# A helical minibinder against MsrB

Let's begin with a tryptophan. It sits in a surface loop of our target, the peptide-methionine (R)-S-oxide reductase MsrB from Thermomonas, and an 87-residue helical minibinder lies across it. Every structure and effect I describe is computed rather than measured.

Here is the target: MDTRNSPTTEPTWRDVLHWAREGNPPPPRRDARDEAAWRAALDPEAFRVLRGKGTEAPHSSPMCSLFEPGRYACAGCGTLLFDAASKYDSRSGWPSFTAPVAAGLVGYHADHRHGMTRIEATCQVCDGHLGHVFPDGPAPTGLRYCINALALRKLA

And the starting binder: NKEKEKILEKLEDLLDMLAFMIMDMHSREFQLRRKIEEVKKSKDKEEREEKIRELEKELKQAKSAKKMLFKMIKEILEIMDEIEKNQ

A model of the two together, with the target as the first chain:
């Protein structure tokens, strides 16, 4: 849809850093299940990633090479987060996207693990860990959303 | 048992650290490639060629380091598999 007068803008690296420091815009809704409910609803490996902030091994999923049209939903709460149109081959070993489908669906947080500060990306609806965001992506955004395949479910 | 689980937990922590290092090395490769492209646009031909050689050497080192990190992950996964099979 062409909405030339729309105020919608894709995130910039400056936006990401700002939100990580000052707080994210509110999400459109919340899914605040407790840990026991998430453990019952998720496969153990998806739970380790989404709830335990784990990172899957690089090149561990065929999703890295999947570029067919479709949408990608949070594997926890089912919120649509990414579209294949923004997916690209980063050669990093993880699924990579240039932008989420809409503002407010991905949250950004400082991640100080392992001696460096990185920007964690989360699903804002359920707070599930998705992966990290880097300023080394291609046009149009310059961003790389480096996302665990285990945190996503591809839809048609 | 508890001892086996503690060892596996430490190995998972190492896997996380290696994955983060791969992410860092990937970002460094990008930075080096962008620096090379910017230097190629420089008007000083003599400094341009010398700087490109140095940056390409650094890029090759980053790629080699990333390849080693992938190998280390593979070895750790094999160790974890052996621990699980022997208990």
């Amino acid at each position: 849809m062409d909405t030339r007068n729309s105020p919608t803008t894709e995130p910039t690296w400056r936006d990401v850093l700002h939100w990580a420091r000052e707080g994210n815009p509110p999400p459109p809704r919340r899914d605040a299940r407790d840990e026991a409910a998430w453990r019952a609803a998720l496969d153990p490996e998806a739970f380790r990633v989404l709830r335990g902030k784990g990172t899957e091994a690089p090149h561990s999923s065929p999703m890295c090479s999947l570029f067919e049209p479709g949408r990608y939903a949070c594997a926890g709460c089912g919120t649509l987060l990414f579209d294949a149109a923004s997916k690209y081959d980063s050669r990093s070993g993880w699924p990579s996207f240039t932008a989420p489908v809409a503002a407010g669906l991905v949250g950004y947080h400082a991640d100080h693990r392992h001696g460096m500060t990185r920007i964690e990306a989360t699903c804002q609806v359920c707070d599930g860990h998705l992966g990290h965001v880097f300023p080394d992506g291609p046009a149009p955004t310059g961003l790389r959303y480096c996302i665990n395949a285990l945190a996503l479910r591809k839809l048609a | 048992n508890k001892e086996k689980e503690k060892i596996l937990e430490k190995l998972e922590d190492l896997l996380d650290m290696l994955a983060f290092m791969i992410m860092d090395m990937h970002s460094r490769e990008f930075q080096l490639r962008r620096k090379i492209e910017e230097v190629k646009k420089s008007k000083d031909k003599e400094e341009r060629e010398e700087k490109i050689r140095e940056l390409e050497k650094e890029l090759k080192q980053a790629k080699s380091a990333k390849k080693m990190l992938f190998k280390m992950i593979k070895e750790i996964l094999e160790i974890m598999d052996e621990i699980e099979k022997n208990q």

Each candidate makes one swap in the parent, meaning the best design so far, and is carried forward only if it does better. Swaps are always in the binder.

## The tryptophan and the edges of the site

We start with I22L in helix 1, where isoleucine rests against that tryptophan, the target's Trp94. With leucine in place, the binder is predicted to underperform the parent. No reliable pose emerges, so I can't give a structural reason.

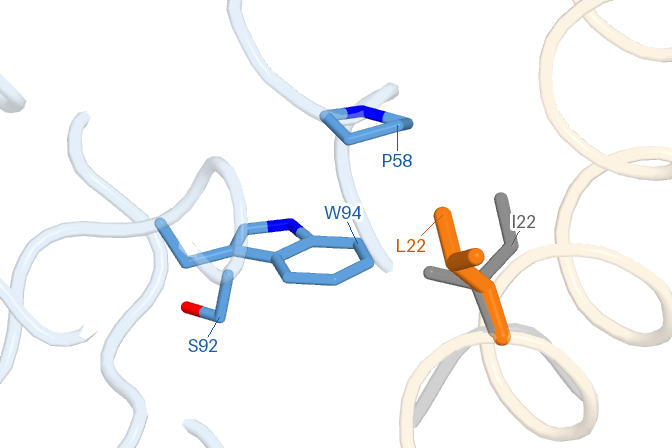
I22L beside the target's Pro58, Ser92 and Trp94, with the old side chain gray, the new one orange and target residues blue. Throughout, dashed lines are the polar contacts of just the one model drawn; the discussion ignores those that don't recur across predictions.

F70V takes us to helix 2, where phenylalanine covers the target's Pro58 and His59. This sequence is predicted to bind more loosely. Valine only grazes Pro58, probably lacking the reach to cover that loop.

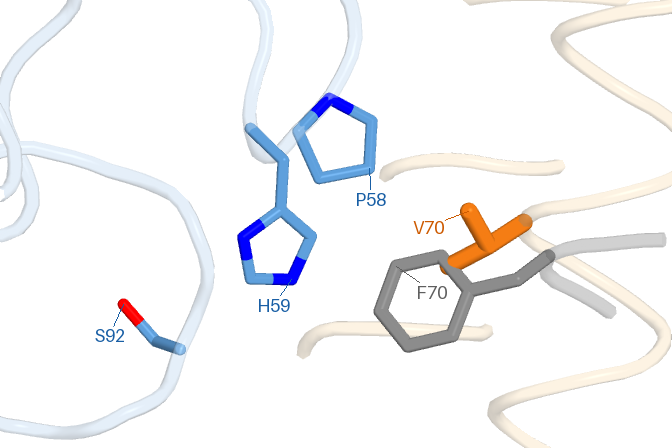
F70V with the target's Pro58, His59 and Ser92.

F30Q changes a helix 1 ring lying against the target's Asp136. At a glance, the prediction is neutral. Glutamine keeps that contact, suggesting that an aromatic ring is optional here.

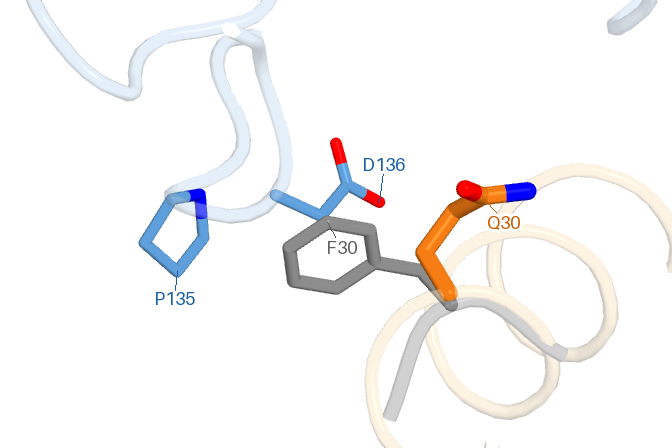
F30Q with the target's Pro135 and Asp136.

E12Y replaces a helix 1 glutamate that has no steady partner. My read of the prediction: probably a gain in affinity, and this becomes the parent. Tyrosine packs against the target's Arg48, plausibly because a broad ring suits arginine's flat, charged end. Elsewhere, the binder's Ser27 gains a hydrogen bond to the target's Asp136.

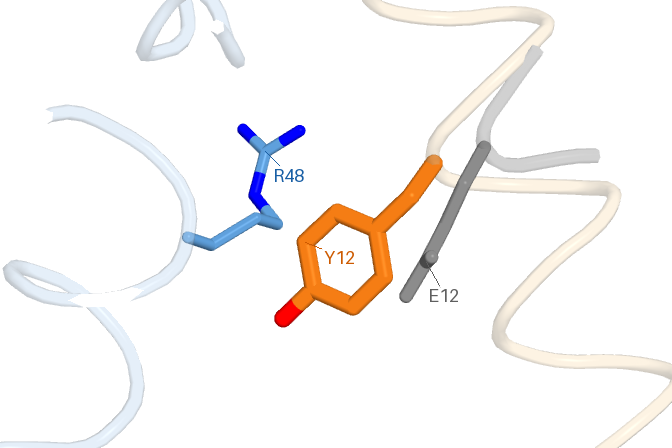
E12Y with the target's Arg48.

F70I returns to the ring over the target's Pro58 and His59. With isoleucine there, the modelled binder falls short of the parent. Like valine, it scarcely reaches Pro58, so being hydrophobic seems insufficient without the ring's breadth.

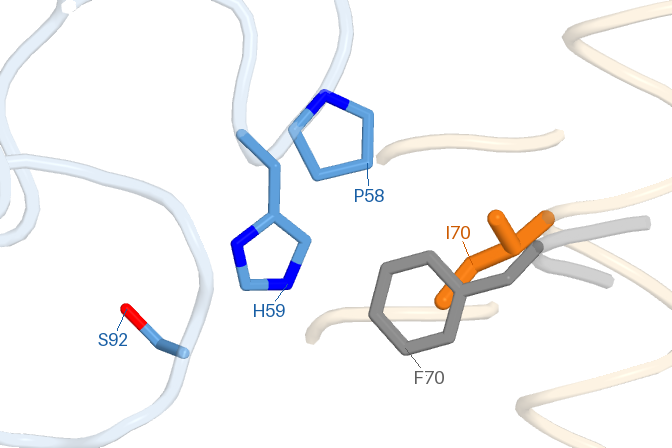
F70I with the target's Pro58, His59 and Ser92.

## The face along the target's Thr55 loop

D16A alters a helix 1 aspartate that forms a salt bridge with the target's Arg48 and a hydrogen bond to its Thr55 backbone. This sequence is predicted to bind far more loosely. Alanine just brushes the target's His114, and the binder's Ala19 loses touch with Thr55. The aspartate's polar links probably anchor this stretch.

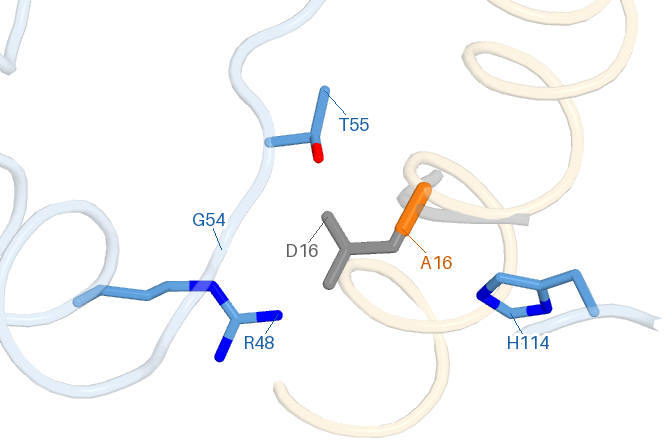
D16A with the target's Arg48, Gly54, Thr55 and His114.

A turn along, F20L replaces a ring contacting the target's Arg113, His114, Arg118 and His132. In short, it is predicted to help binding, and it joins Tyr12 in the parent. Of those partners leucine keeps only Arg118, but the binder's Met23 now reaches the target's Cys146, and its His26 the target's Arg144. Perhaps a smaller hydrophobic side chain lets the helix settle better.

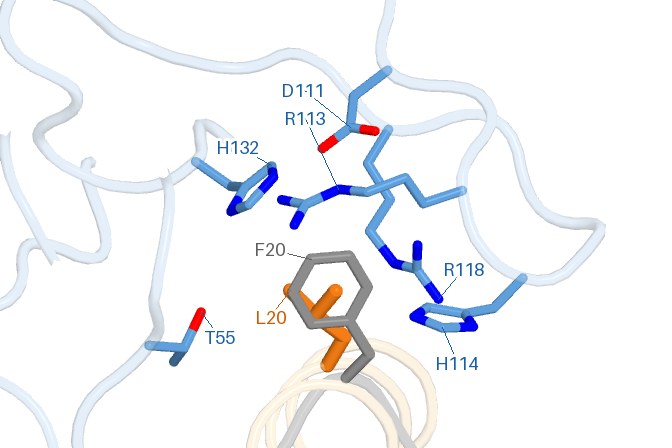
F20L with the target's Arg113, His114, Arg118 and His132.

D13E lengthens a helix 1 aspartate with no consistent contact. I read the prediction as probably no real difference. Glutamate hardly touches the target's His114, so the extra length seems to offer little.

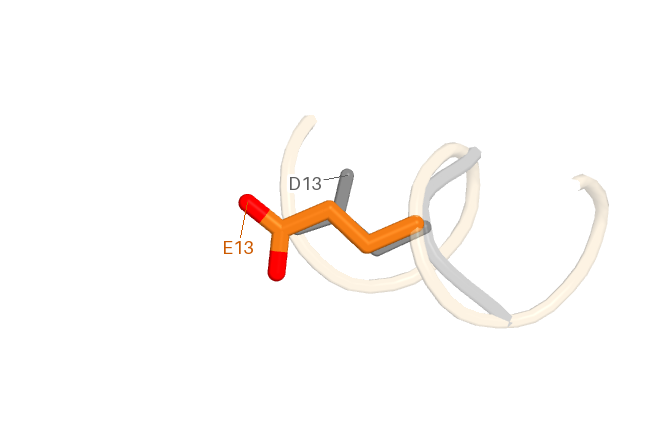
D13E, with no target residue close enough to draw.

A19L enlarges an alanine tucked against the target's Thr55 and Trp94. With leucine in place, the binder is predicted to trail the parent by a wide margin. Leucine touches the target's Thr55, Ala57 and Pro58 but not Trp94, while the binder's Leu15, His26 and Phe70 each lose a contact. I infer that it wedges the surfaces apart.

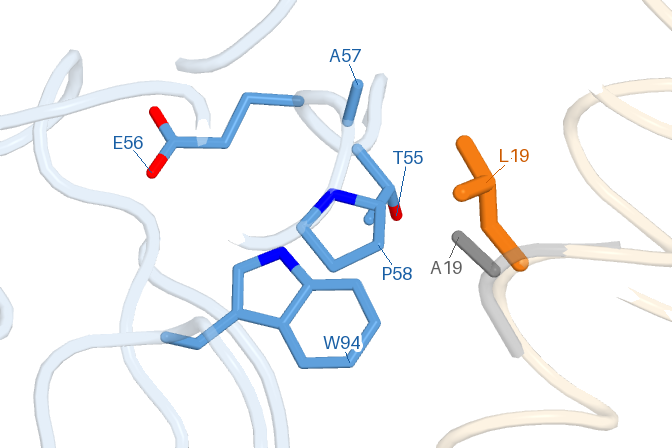
A19L with the target's Thr55, Ala57, Pro58 and Trp94.

I73V shortens a helix 2 side chain resting on the target's Pro58. The sequence is expected to bind about as tightly as the parent. Valine still meets the proline, so the missing carbon appears dispensable.

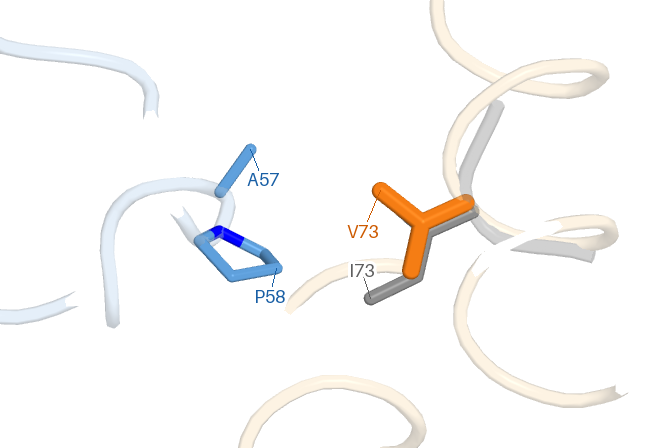
I73V with the target's Ala57 and Pro58.

## The target's strands and Ser90 loop

H26W changes a helix 1 histidine that hydrogen-bonds to the target's Ser90 backbone and lies against its Ser92 and Arg144. The quick verdict: a heavy predicted cost to binding. Tryptophan rests on the target's Arg91 and Ser92, without the hydrogen bond. The larger ring probably cannot take up histidine's position.

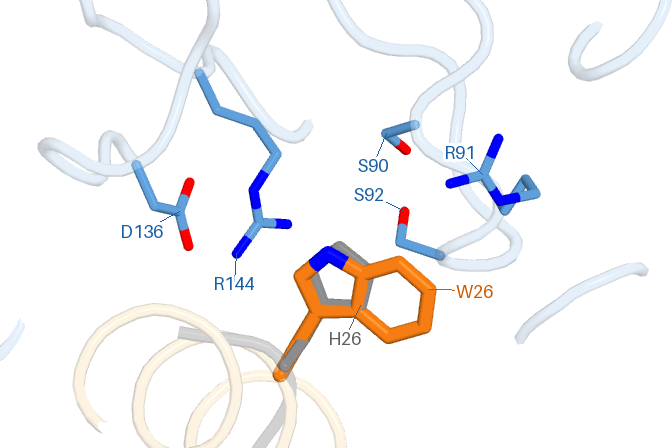
H26W with the target's Ser90, Arg91, Ser92 and Arg144.

L20K puts a charge where leucine meets the target's Arg118. My read: probably a large loss in computed affinity. Lysine finds no stable partner, the pose shifts, and the binder's Asp16 loses its salt bridge. A positive charge is likely unwelcome beside arginine, where both phenylalanine and leucine could pack.

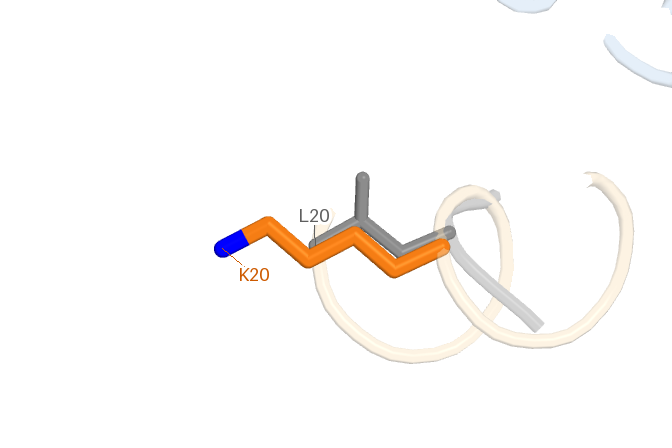
L20K with the parent overlaid on the new pose and no target residue near enough to draw.

M23I swaps the methionine nestled among the target's Trp94, Phe134 and Cys146. With isoleucine, the binder is predicted to lag behind the parent. All those partners remain, so the contacts don't readily explain it. A stiff, branched side chain may fit less snugly than flexible methionine.

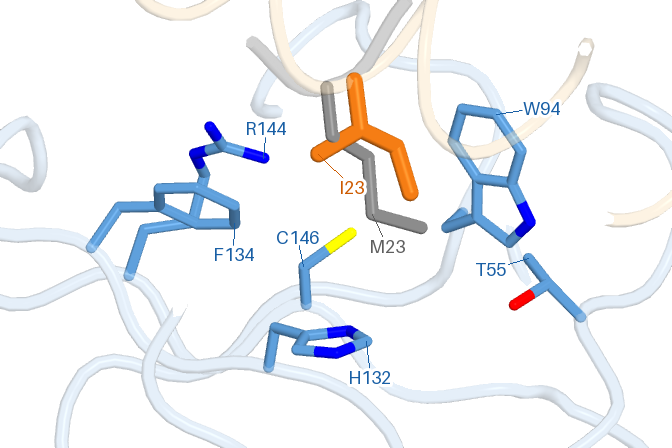
M23I with the target's Trp94, Phe134 and Cys146.

M23K offers the same pocket a flexible but charged side chain. This sequence is also modelled as binding more loosely. The binder takes a different pose, with lysine against the target's Asp136, presumably because burying a charge among those rings is costly.

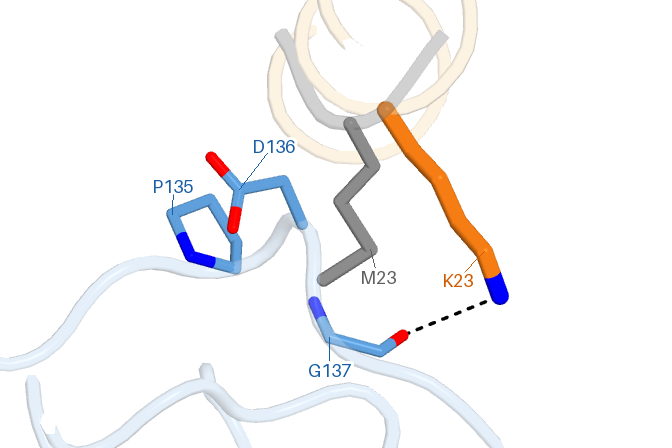
M23K near the target's Pro135, Asp136 and Gly137, with the parent overlaid on the new pose.

## The flanks near the target's Arg48 and Arg118

D16N removes the charge from the aspartate that pairs with the target's Arg48 and contacts its Gly54 and Thr55 backbone. Briefly, it is predicted to hurt binding badly. Asparagine keeps the loop contacts and adds a hydrogen bond to Thr55, but the salt bridge goes, and the binder's Leu15 and Leu77 leave the target's Ala57. Together with the alanine result, this points to the negative charge.

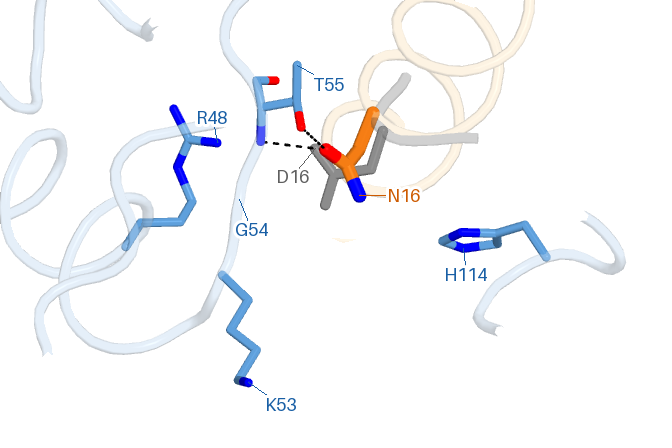
D16N with the target's Arg48, Gly54 and Thr55.

Next door, L15K replaces a leucine lying on the target's Ala57. I read this as probably no real change in predicted affinity. Lysine keeps that contact and hydrogen-bonds to the target's Thr55 backbone, perhaps offsetting the loss of Leu77's contact and Asp16's salt bridge. So that bridge alone may not explain why the binder favors Asp16.

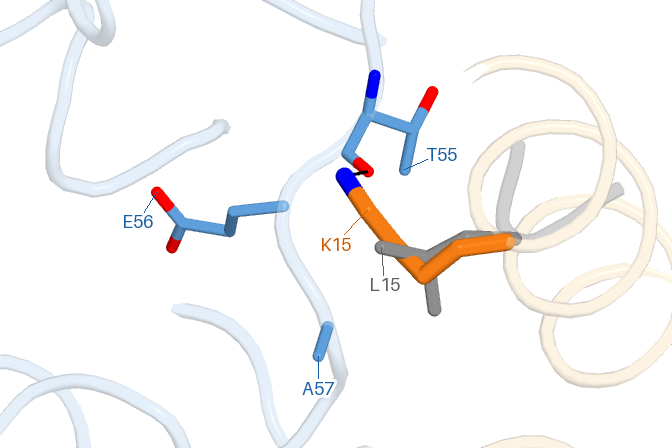
L15K with the target's Thr55, Glu56 and Ala57.

D24Q neutralizes a helix 1 aspartate paired with the target's Arg118. With glutamine in place, the binder is expected to do worse than the parent. Both Gln24 and the binder's Met21 now touch the target's Met116, which apparently does not repay the lost salt bridge.

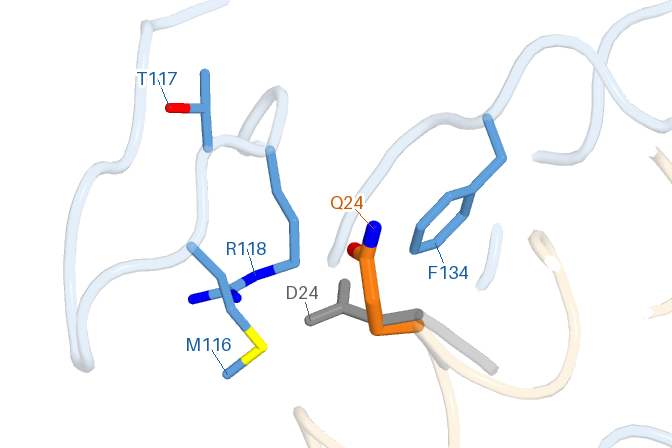
D24Q with the target's Met116, Arg118 and Phe134.

## What the site asks of a binder

The best design carries E12Y and F20L. It is predicted to bind far better than the start, with a confidently modelled interface.

Its sequence is: NKEKEKILEKLYDLLDMLALMIMDMHSREFQLRRKIEEVKKSKDKEEREEKIRELEKELKQAKSAKKMLFKMIKEILEIMDEIEKNQ

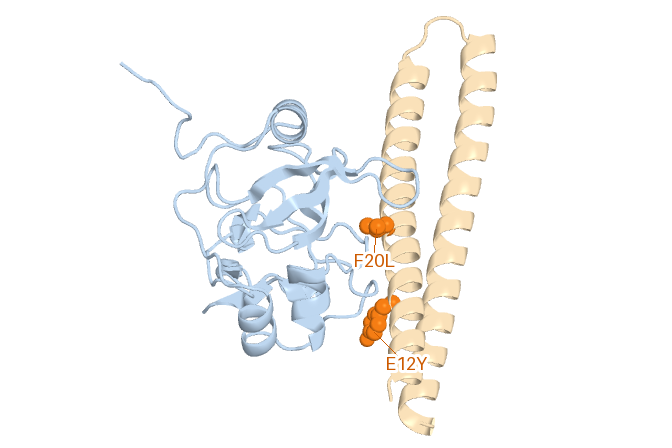
The final complex, with the target pale blue, the binder pale orange and the changed side chains as orange spheres.

The predictions favor a closely fitted hydrophobic center on helix 1: small Ala19 and branched Ile22 against the target's Trp94, flexible Met23 among its Trp94, Phe134 and Cys146, and Leu20 beside its Arg118. Around that center, they favor Asp16 and Asp24 facing the target's Arg48 and Arg118, Tyr12 against Arg48, and His26 bonded to the target's Ser90 backbone. On helix 2, they favor Phe70's ring over the target's Pro58 and His59.

Binder positions 13, 15, 30 and 73 tolerate the swaps tried. The predictions argue against extra bulk at 19 or 26, lysine at 20 or 23, smaller aliphatic side chains at 70, and neutralizing either of the paired aspartates.